# Editing a minibinder against an archaeal DUF192 protein

The starting design is an 86-residue minibinder that lays its third and fourth helices against a DUF192 domain-containing protein from a Candidatus Aenigmatarchaeota archaeon. All structures and changes in binding described here are predictions, not measurements.

Target: MDSYKKIEALKQELGLHKVEIARTYLQQSFGLMFRKSIPDDYGMWFEFKKPKNVLVHTWFMRFPIDIWFFDANFKLIGVVKCLKPWRVVRMDNVKAVLETKCRR

Starting design: MIEEILKAIEALKSESPSFRRHAITMEQLIEQYENDENPDIEQFKEQIDKVASAMFALIKKNDEGSPKILKLLYKLLSLIYELLQQ

The two are predicted to dock like this:
């Protein structure tokens, strides 16, 4: 499965209208840091060339986020709901990450 | 830890004149935090966030997304995070 097909499926499943793929150094390094807000139907997709053990942090975030972790086959391997700013989570064998606004 | 933060700030000053004023403000906040026996952590976070936001906005405004400047800013911010965990 390629990432574009997975992203389109996730958009329908989660009700997201826009998923921005982190391509620039700024997007990949800073992500959603310093943004005042994001729409409820927005997501940011991070993808690595090979699966890796990741550390996802919320330093300088202005709002809590939901985080979905995917393996090399784009299978969901973890979800962290409403991670508050100034926190860190770790996940092994991650090929991709989707970050959205905290949704209950 | 403070020494590493001040070194990162000096690197930012030398790499970008446009950051110099914000870097000086950041340096003053760090020194005030260090010299305070009972600092207000939430106030310090708020003050740092304001300056860091200004630096980030300056990078975006100038469309000068130099990897070197971004790496220095990212390193500085992560060091400040570590300071706050002590």
């Amino acid at each position: 499965m390629d990432s574009y097909k997975k992203i389109e499926a996730l958009k329908q499943e989660l009700g997201l209208h826009k998923v921005e793929i982190a391509r620039t150094y700024l997007q990949q390094s800073f992500g959603l840091m310093f943004r005042k807000s994001i729409p409820d139907d927005y997501g940011m997709w991070f993808e690595f060339k090979k699966p890796k053990n990741v550390l996802v942090h919320t330093w300088f975030m202005r709002f809590p986020i939901d985080i979905w972790f995917f393996d090399a086959n784009f299978k969901l391997i973890g979800v962290v709901k409403c991670l508050k700013p100034w926190r860190v989570v770790r996940m092994d064998n991650v090929k991709a990450v989707l970050e959205t606004k905290c949704r209950r | 830890m403070i020494e590493e933060i001040l070194k990162a700030i000096e690197a930012l000053k030398s790499e970008s004149p446009s950051f110099r004023r914000h870097a000086i403000t950041m340096e003053q906040l760090i020194e005030q935090y260090e010299n305070d026996e009972n600092p207000d952590i939430e106030q310090f976070k708020e003050q740092i966030d304001k300056v860091a936001s200004a630096m980030f906005a300056l990078i975006k405004k100038n469309d000068e997304g130099s990897p070197k400047i971004l790496k220095l800013l990212y390193k500085l911010l992560s060091l400040i995070y570590e300071l706050l965990q002590q």

The site is strongly aromatic. The target presents Tyr25, Leu26, Ser29 and Phe30 on helical structure, and Phe34, Trp59, Phe60, Arg62 and Trp86 on loops. From the binder's helix 3, Ile48, Ala52 and Phe56 cover a stretch from the target's Phe60 to its Leu26, while Asp49 and Ser53 make polar contacts with its Arg62. Helix 4 runs from Leu70 and Lys71, beside the target's Tyr25, to Tyr81 and Leu84, beside its Trp86.

Each round edits the best binder so far, the working design, and is compared with it.

## Round 1: Asp49→Glu, Ala52→Tyr, Tyr74→Gly

Relative to the starting design, these edits are predicted to weaken the association. The variant has no reliable pose, so only the old contacts can guide us. Asp49 forms a salt bridge with the target's Arg62, and Ala52 sits against its Phe34 and Phe60, where tyrosine may not fit. Glycine, a poor helix former, removes a ring that lies on the target's Ser29 and Phe30 and hydrogen-bonds to its His57. We keep the starting design.

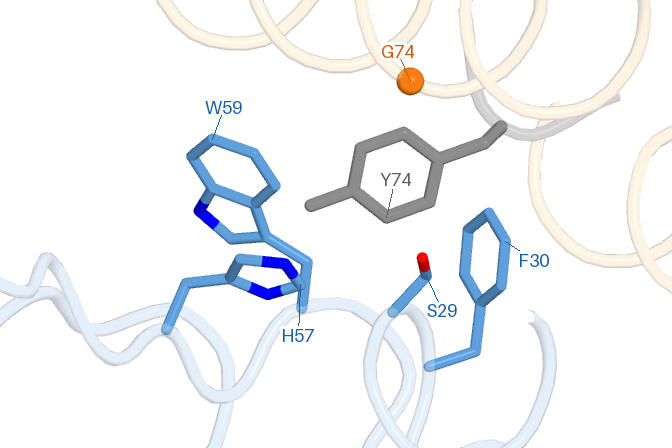
Tyr74→Gly near the target's Ser29, Phe30, His57 and Trp59, with the old side chain gray, the new one orange and target residues blue. Only one of the repeated predictions is pictured each time, with dashes for its possible hydrogen bonds; only those that persist from model to model count as bonds in the text.

## Round 2: Tyr81→Val

The Tyr81→Val variant shows far better predicted binding. On helix 4, the tyrosine touches the target's Trp59 and Trp86; valine keeps only Trp59, and the binder's Ser78 loses its hold on that ring. Lost contacts do not explain a gain, but a compact hydrophobic side chain may fit more easily among these bulky loop residues. This becomes the working design.

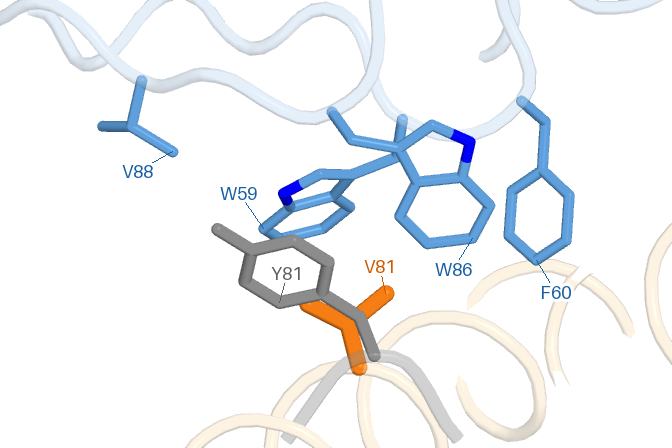
Tyr81→Val with the target's Trp59, Phe60, Trp86 and Val88.

## Round 3: Pro67→Glu, Lys71→Asn, Tyr74→Leu

Once these helix 4 edits are introduced, the modelled binder becomes much weaker. Glu67 meets the target's Tyr25 more fully than proline does, and Asn71 adds a hydrogen bond to it. Leu74, however, finds no lasting contact, giving up the target's Ser29, Phe30 and His57. That loss is the likeliest cause, though it is not tested alone. The edits are dropped.

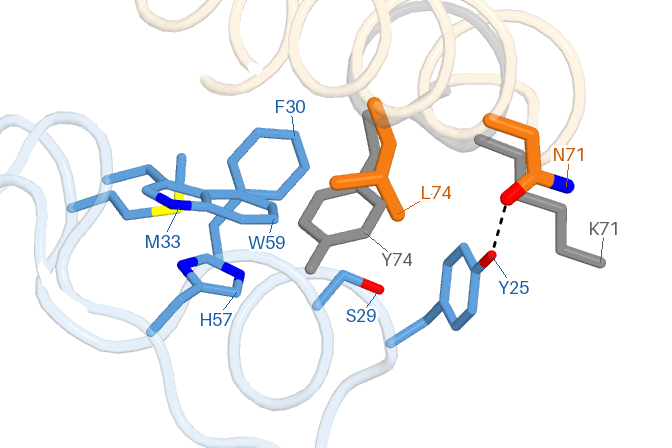
Tyr74→Leu and Lys71→Asn with the target's Tyr25, Ser29, Phe30, His57 and Trp59.

## Round 4: Leu84→Val

In this model, Leu84→Val appears to leave binding about the same. The shorter side chain, late in helix 4, no longer holds the target's Trp86, but the binder's Val81 picks up that ring, perhaps in compensation. Leu84 stays.

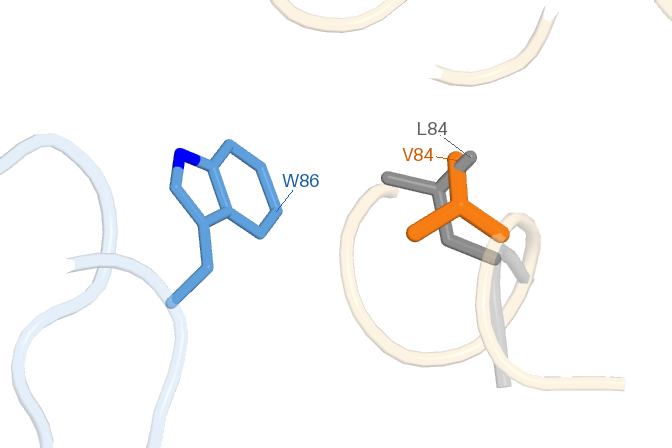
Leu84→Val beside the target's Trp86.

## Round 5: Asp49→Ser, Phe56→Tyr, Pro67→Val

Our model estimates that these edits boost binding. Ser49 gives up the salt bridge to the target's Arg62 and only grazes its Phe34, Phe60 and Trp86; the hydrogen bond from the binder's Ser53 to that arginine also goes. Tyr56 covers the target's Leu26, Phe30 and Phe34 as phenylalanine does, and Val67 settles against its Tyr25. Removing a charge from aromatic surroundings could help, as could the added packing, but this round cannot separate them. All three edits are carried forward.

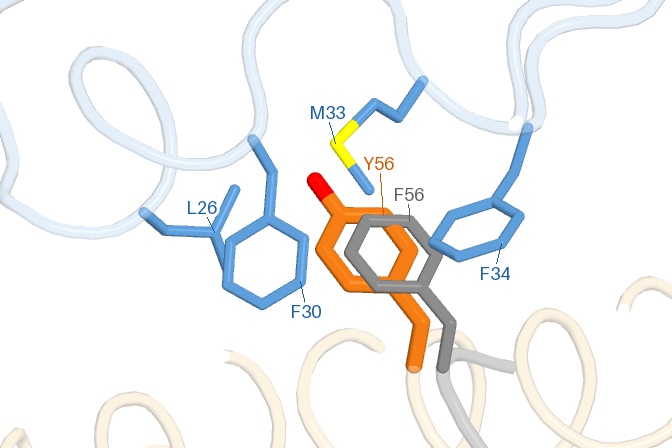
Phe56→Tyr with the target's Leu26, Phe30, Met33 and Phe34.

## Round 6: Tyr56→Asp, Lys60→Glu, Val67→Phe

Against the working design, this set greatly weakens the predicted association, and the binder cannot be placed with confidence. Aspartate replaces the ring covering the target's Leu26, Phe30 and Phe34, and a carboxylate there would probably be costly to strip of water. The binder's Lys60, which leans on the target's Leu26, also reverses charge, and position 67 grows bulkier beside the target's Tyr25. None of this is kept.

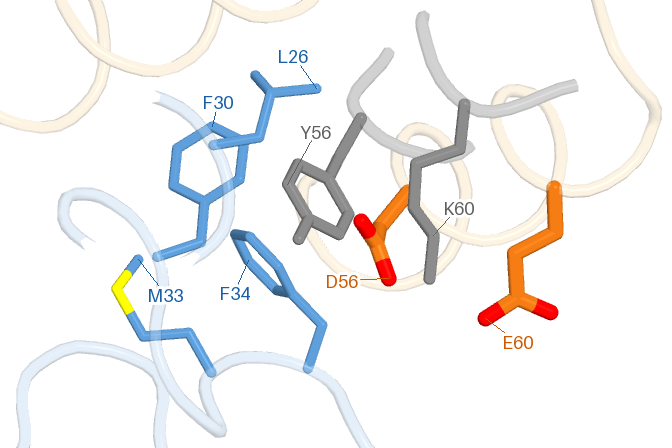
Tyr56→Asp and Lys60→Glu with the target's Leu26, Phe30, Met33 and Phe34.

## Round 7: Ala52→Asp, Ser53→Val, Lys71→Leu

This variant shows much poorer computed binding, with no dependable pose. In the working design, Ala52 and Ser53 on helix 3 both rest against the target's Phe34, and Lys71 lies along its Tyr25. A charge and a branched side chain may be hard to accommodate so close to the phenylalanine, although the blame cannot be assigned. The working design stands.

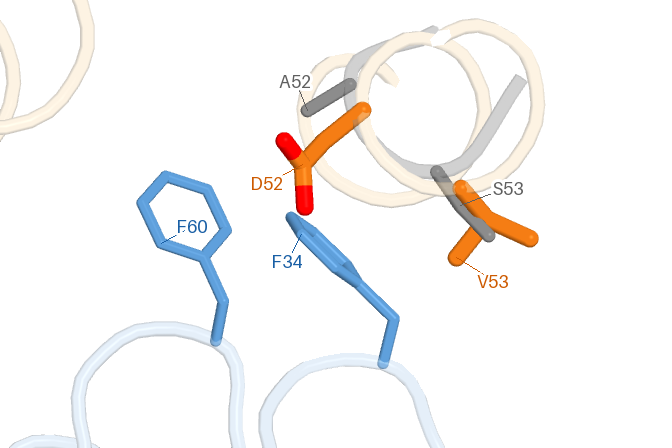
Ala52→Asp and Ser53→Val, laid onto the earlier design's pose, with the target's Phe34 and Phe60.

## Round 8: Glu10→Ala

With Glu10→Ala in place, the binder is predicted to be neither appreciably tighter nor weaker. The position is on helix 1, and neither side chain makes a persistent contact with the target. Glu10 stays.

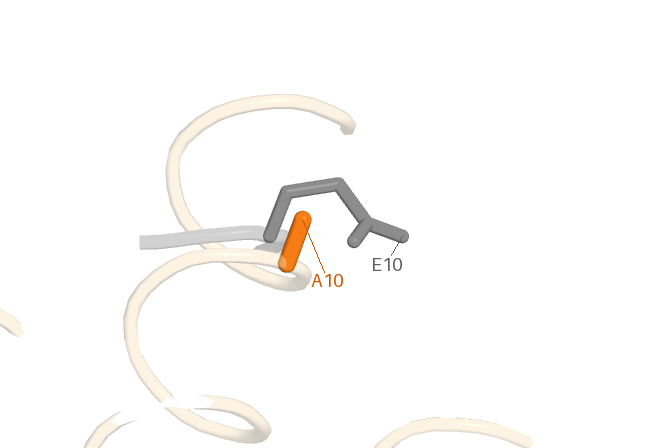
Glu10→Ala, with no target residue close enough to be drawn.

## Round 9: Ala52→Val, Leu73→Ser, Leu77→Gln

In the model, these edits leave the binder far worse at binding, and its placement becomes uncertain. On helix 4, Leu73 normally meets the target's Phe30, and Leu77 its Phe34 and Phe60. Polar replacements plausibly spoil that hydrophobic fit, while valine at 52 may crowd the target's Phe34. The variant is set aside.

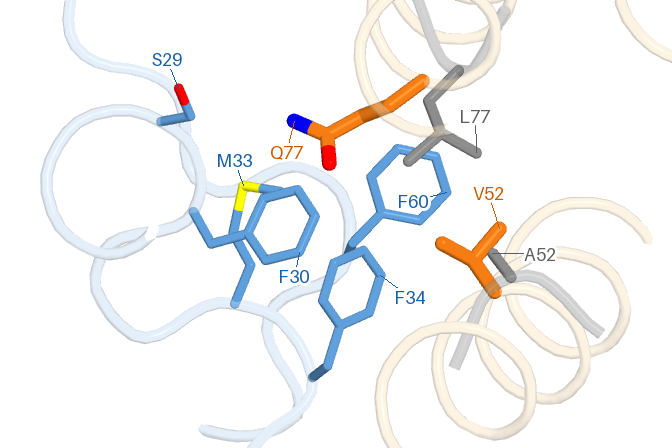
Leu77→Gln and Ala52→Val with the target's Ser29, Phe30, Met33, Phe34 and Phe60.

## Round 10: Ser49→Asp

Our model estimates that Ser49→Asp diminishes binding. Aspartate touches the target's Phe60 and restores the salt bridge to its Arg62, and the binder's Ser53 regains its hydrogen bond to the same arginine. Presumably these interactions do not repay the cost of partly desolvating a charge beside an aromatic ring. Because the edit is made alone, it suggests that serine accounts for at least part of the gain in round 5. Ser49 stays.

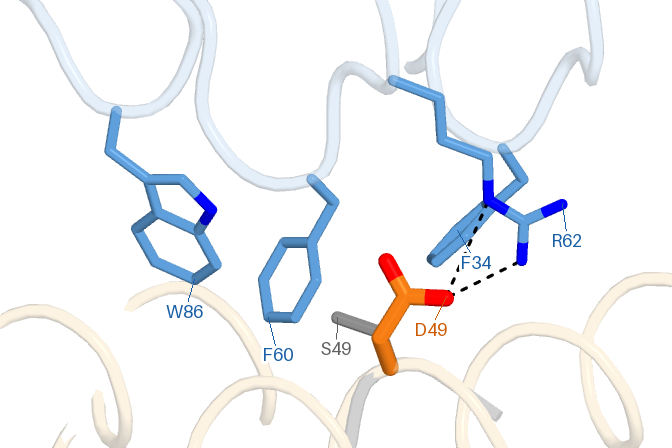
Ser49→Asp with the target's Phe34, Phe60, Arg62 and Trp86.

## Round 11: Ala52→Ser, Tyr56→Asn, Ser78→Ala

Compared with the working design, these edits weaken the modelled association. Ser52 still meets the target's Phe34, and Ala78 loses only a glancing contact with its Trp59. Asn56 retains the target's Phe34 but no longer reaches Leu26 or Phe30, so the smaller hydrophobic footprint is the most plausible explanation. The edits are not adopted.

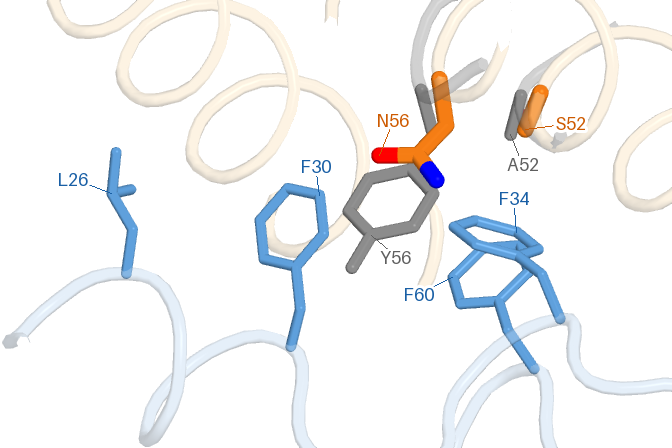
Tyr56→Asn and Ala52→Ser with the target's Leu26, Phe30, Phe34 and Phe60.

## Round 12: Lys71→Tyr, Leu73→Gln, Leu77→His

The variant shows far poorer predicted binding and no trustworthy arrangement on the target. As in round 9, more polar residues replace both leucines facing the target's Phe30, Phe34 and Phe60, which strengthens the inference that this patch needs nonpolar partners. The effect of a new ring at 71, beside the target's Tyr25, cannot be read separately. Nothing is carried forward.

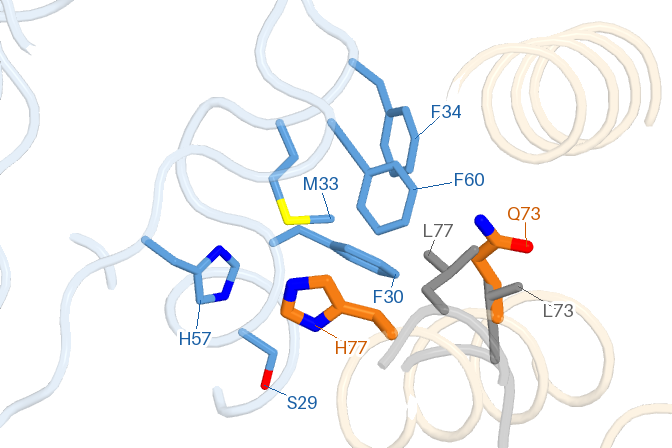
Leu77→His and Leu73→Gln with the target's Ser29, Phe30, Met33, Phe34, His57 and Phe60.

## Round 13: Leu70→Ala, Tyr74→Ile, Val81→Tyr

Once these edits are made, the binder is expected to be much weaker. Ala70 keeps the target's Tyr25 but lets go of Leu26 and Phe30, while the binder's Ile59 takes up Leu26. Ile74 touches the target's Ser29 and Phe30 without the hydrogen bond to His57. Tyr81 reaches the target's Trp59, Trp86 and Val88, and the binder's Ser78 returns to that tryptophan at 59. Despite this wider reach, reversing round 2 is a strong suspect. The working design is unchanged.

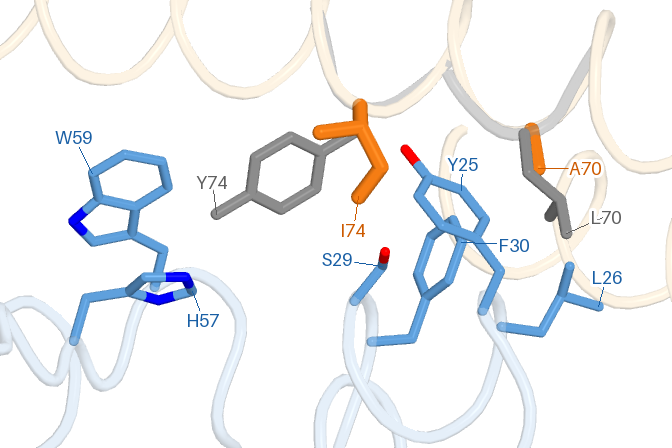
Tyr74→Ile and Leu70→Ala with the target's Tyr25, Leu26, Ser29, Phe30, His57 and Trp59.

## Round 14: Ala52→Val, Leu70→Met, Leu77→Gly

In this model, the combination appears to leave binding far worse, with the pose unresolved. Methionine is a fairly conservative replacement for Leu70, which faces the target's Tyr25, Leu26 and Phe30. Glycine at 77 removes the side chain against the target's Phe34 and Phe60 and may loosen helix 4, and valine again adds bulk at 52. All three are discarded.

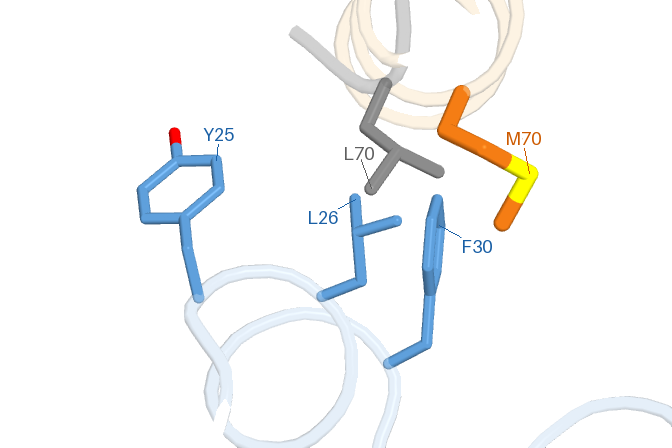
Leu70→Met with the target's Tyr25, Leu26 and Phe30.

## Round 15: Ser49→Thr, Tyr74→Trp, Leu77→Asn

Our model estimates that these edits sharply diminish binding. The binder shifts on the target. Thr49 hydrogen-bonds to the target's Trp59 and touches Phe60; Trp74 lies against its His57 and hydrogen-bonds to its Leu55 backbone; and Asn77 trades its Phe34 and Phe60 for His57 and Trp59. On helix 3, Ile48 and Ala52 move toward the target's Trp59, Ala52 leaves its Phe34, and Tyr56 leaves its Leu26. The new hydrogen bonds apparently cannot replace the original hydrophobic fit, and the variant is dropped.

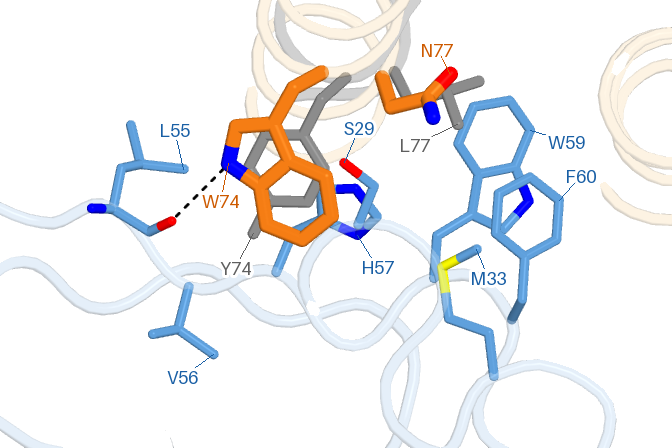
Tyr74→Trp and Leu77→Asn, with the old binder laid onto the new pose, near the target's Ser29, Met33, Leu55, His57, Trp59 and Phe60.

## Round 16: Leu84→Ile

Relative to the working design, Leu84→Ile hardly alters the predicted association. Isoleucine only brushes the target's Trp86. Together with round 4, this suggests that close packing from position 84 contributes little. Leucine stays.

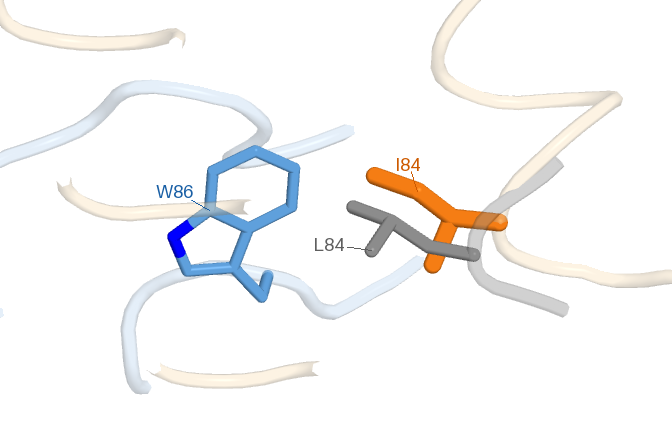
Leu84→Ile beside the target's Trp86.

## Round 17: Tyr56→Phe

The Tyr56→Phe variant shows essentially unchanged computed binding. The ring keeps the target's Phe30 and Phe34 but releases Leu26, which the binder's Val67 picks up, while its Leu70 slips off the target's Tyr25. The hydroxyl seems dispensable, so it is an unlikely source of the gain in round 5. Tyr56 is retained.

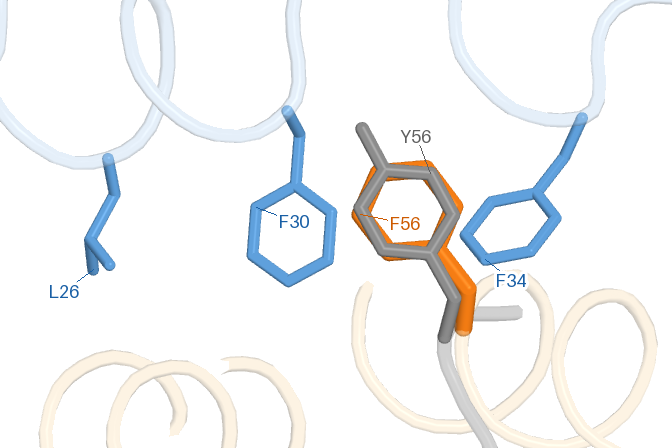
Tyr56→Phe with the target's Leu26, Phe30 and Phe34.

## Round 18: Ser49→Val, Leu70→Ala, Tyr74→His

Once these edits are introduced, the modelled binder becomes tighter. Val49 rests against the target's Phe60 and Arg62, offering a nonpolar surface where serine barely engages. Ala70 keeps only the target's Tyr25, and the binder's Ile59 again takes up Leu26. His74 maintains a ring against the target's Ser29 and Phe30 without the hydrogen bond to His57, and the binder's Val81 gains the target's Phe60.

Smaller side chains may let helix 4 seat better, but no edit is isolated. Since Ala70 appears here too, it is unlikely to explain round 13 alone. This becomes the working design.

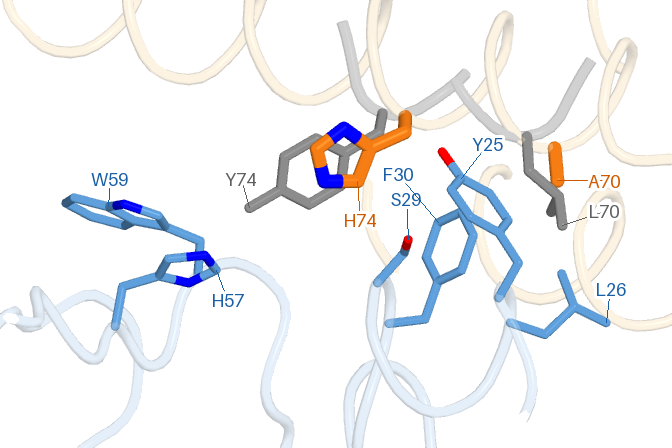
Tyr74→His and Leu70→Ala with the target's Tyr25, Leu26, Ser29, Phe30, His57 and Trp59.

## The resulting design

The best design overall comes from round 18. It carries Asp49→Val, Phe56→Tyr, Pro67→Val, Leu70→Ala, Tyr74→His and Tyr81→Val, has a confidently modelled interface, and is predicted to bind far better than the start.

Final design: MIEEILKAIEALKSESPSFRRHAITMEQLIEQYENDENPDIEQFKEQIVKVASAMYALIKKNDEGSVKIAKLLHKLLSLIVELLQQ

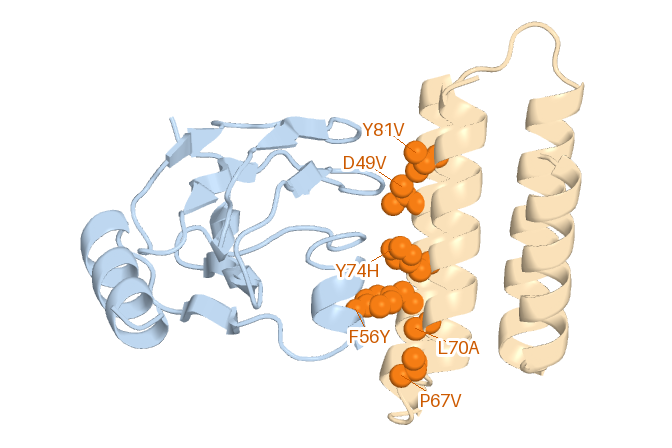
The whole final complex, with the target pale blue, the binder pale orange and the side chains that differ from the start as orange spheres.

## What this target wants

The predictions favor a mostly nonpolar face on helices 3 and 4, fitted around the target's aromatic rings. At its center, they favor tyrosine or phenylalanine at binder position 56, alanine at 52, and leucines at 73 and 77, together covering the target's Leu26, Phe30, Phe34 and Phe60. Every variant altering 52, 73 or 77, or removing the ring at 56, fares worse, though always with accompanying edits.

The clearest single-edit preferences are valine over tyrosine at 81, against the target's Trp59, and serine over aspartate at 49, near its Phe60 and Arg62. The best design has valine at both. At 74, tyrosine or histidine against the target's Ser29 and Phe30 looks suitable, while glycine, leucine, isoleucine and tryptophan occur only in poorer combinations. Position 70 can be as small as alanine, and 84 tolerates leucine, isoleucine or valine.

The predictions argue against charges or small polar groups on the phenylalanine patch, against glycine in the interface helices, and against extra bulk at 52 or 81. A salt bridge or a wider spread of contacts does not by itself improve predicted binding on this surface.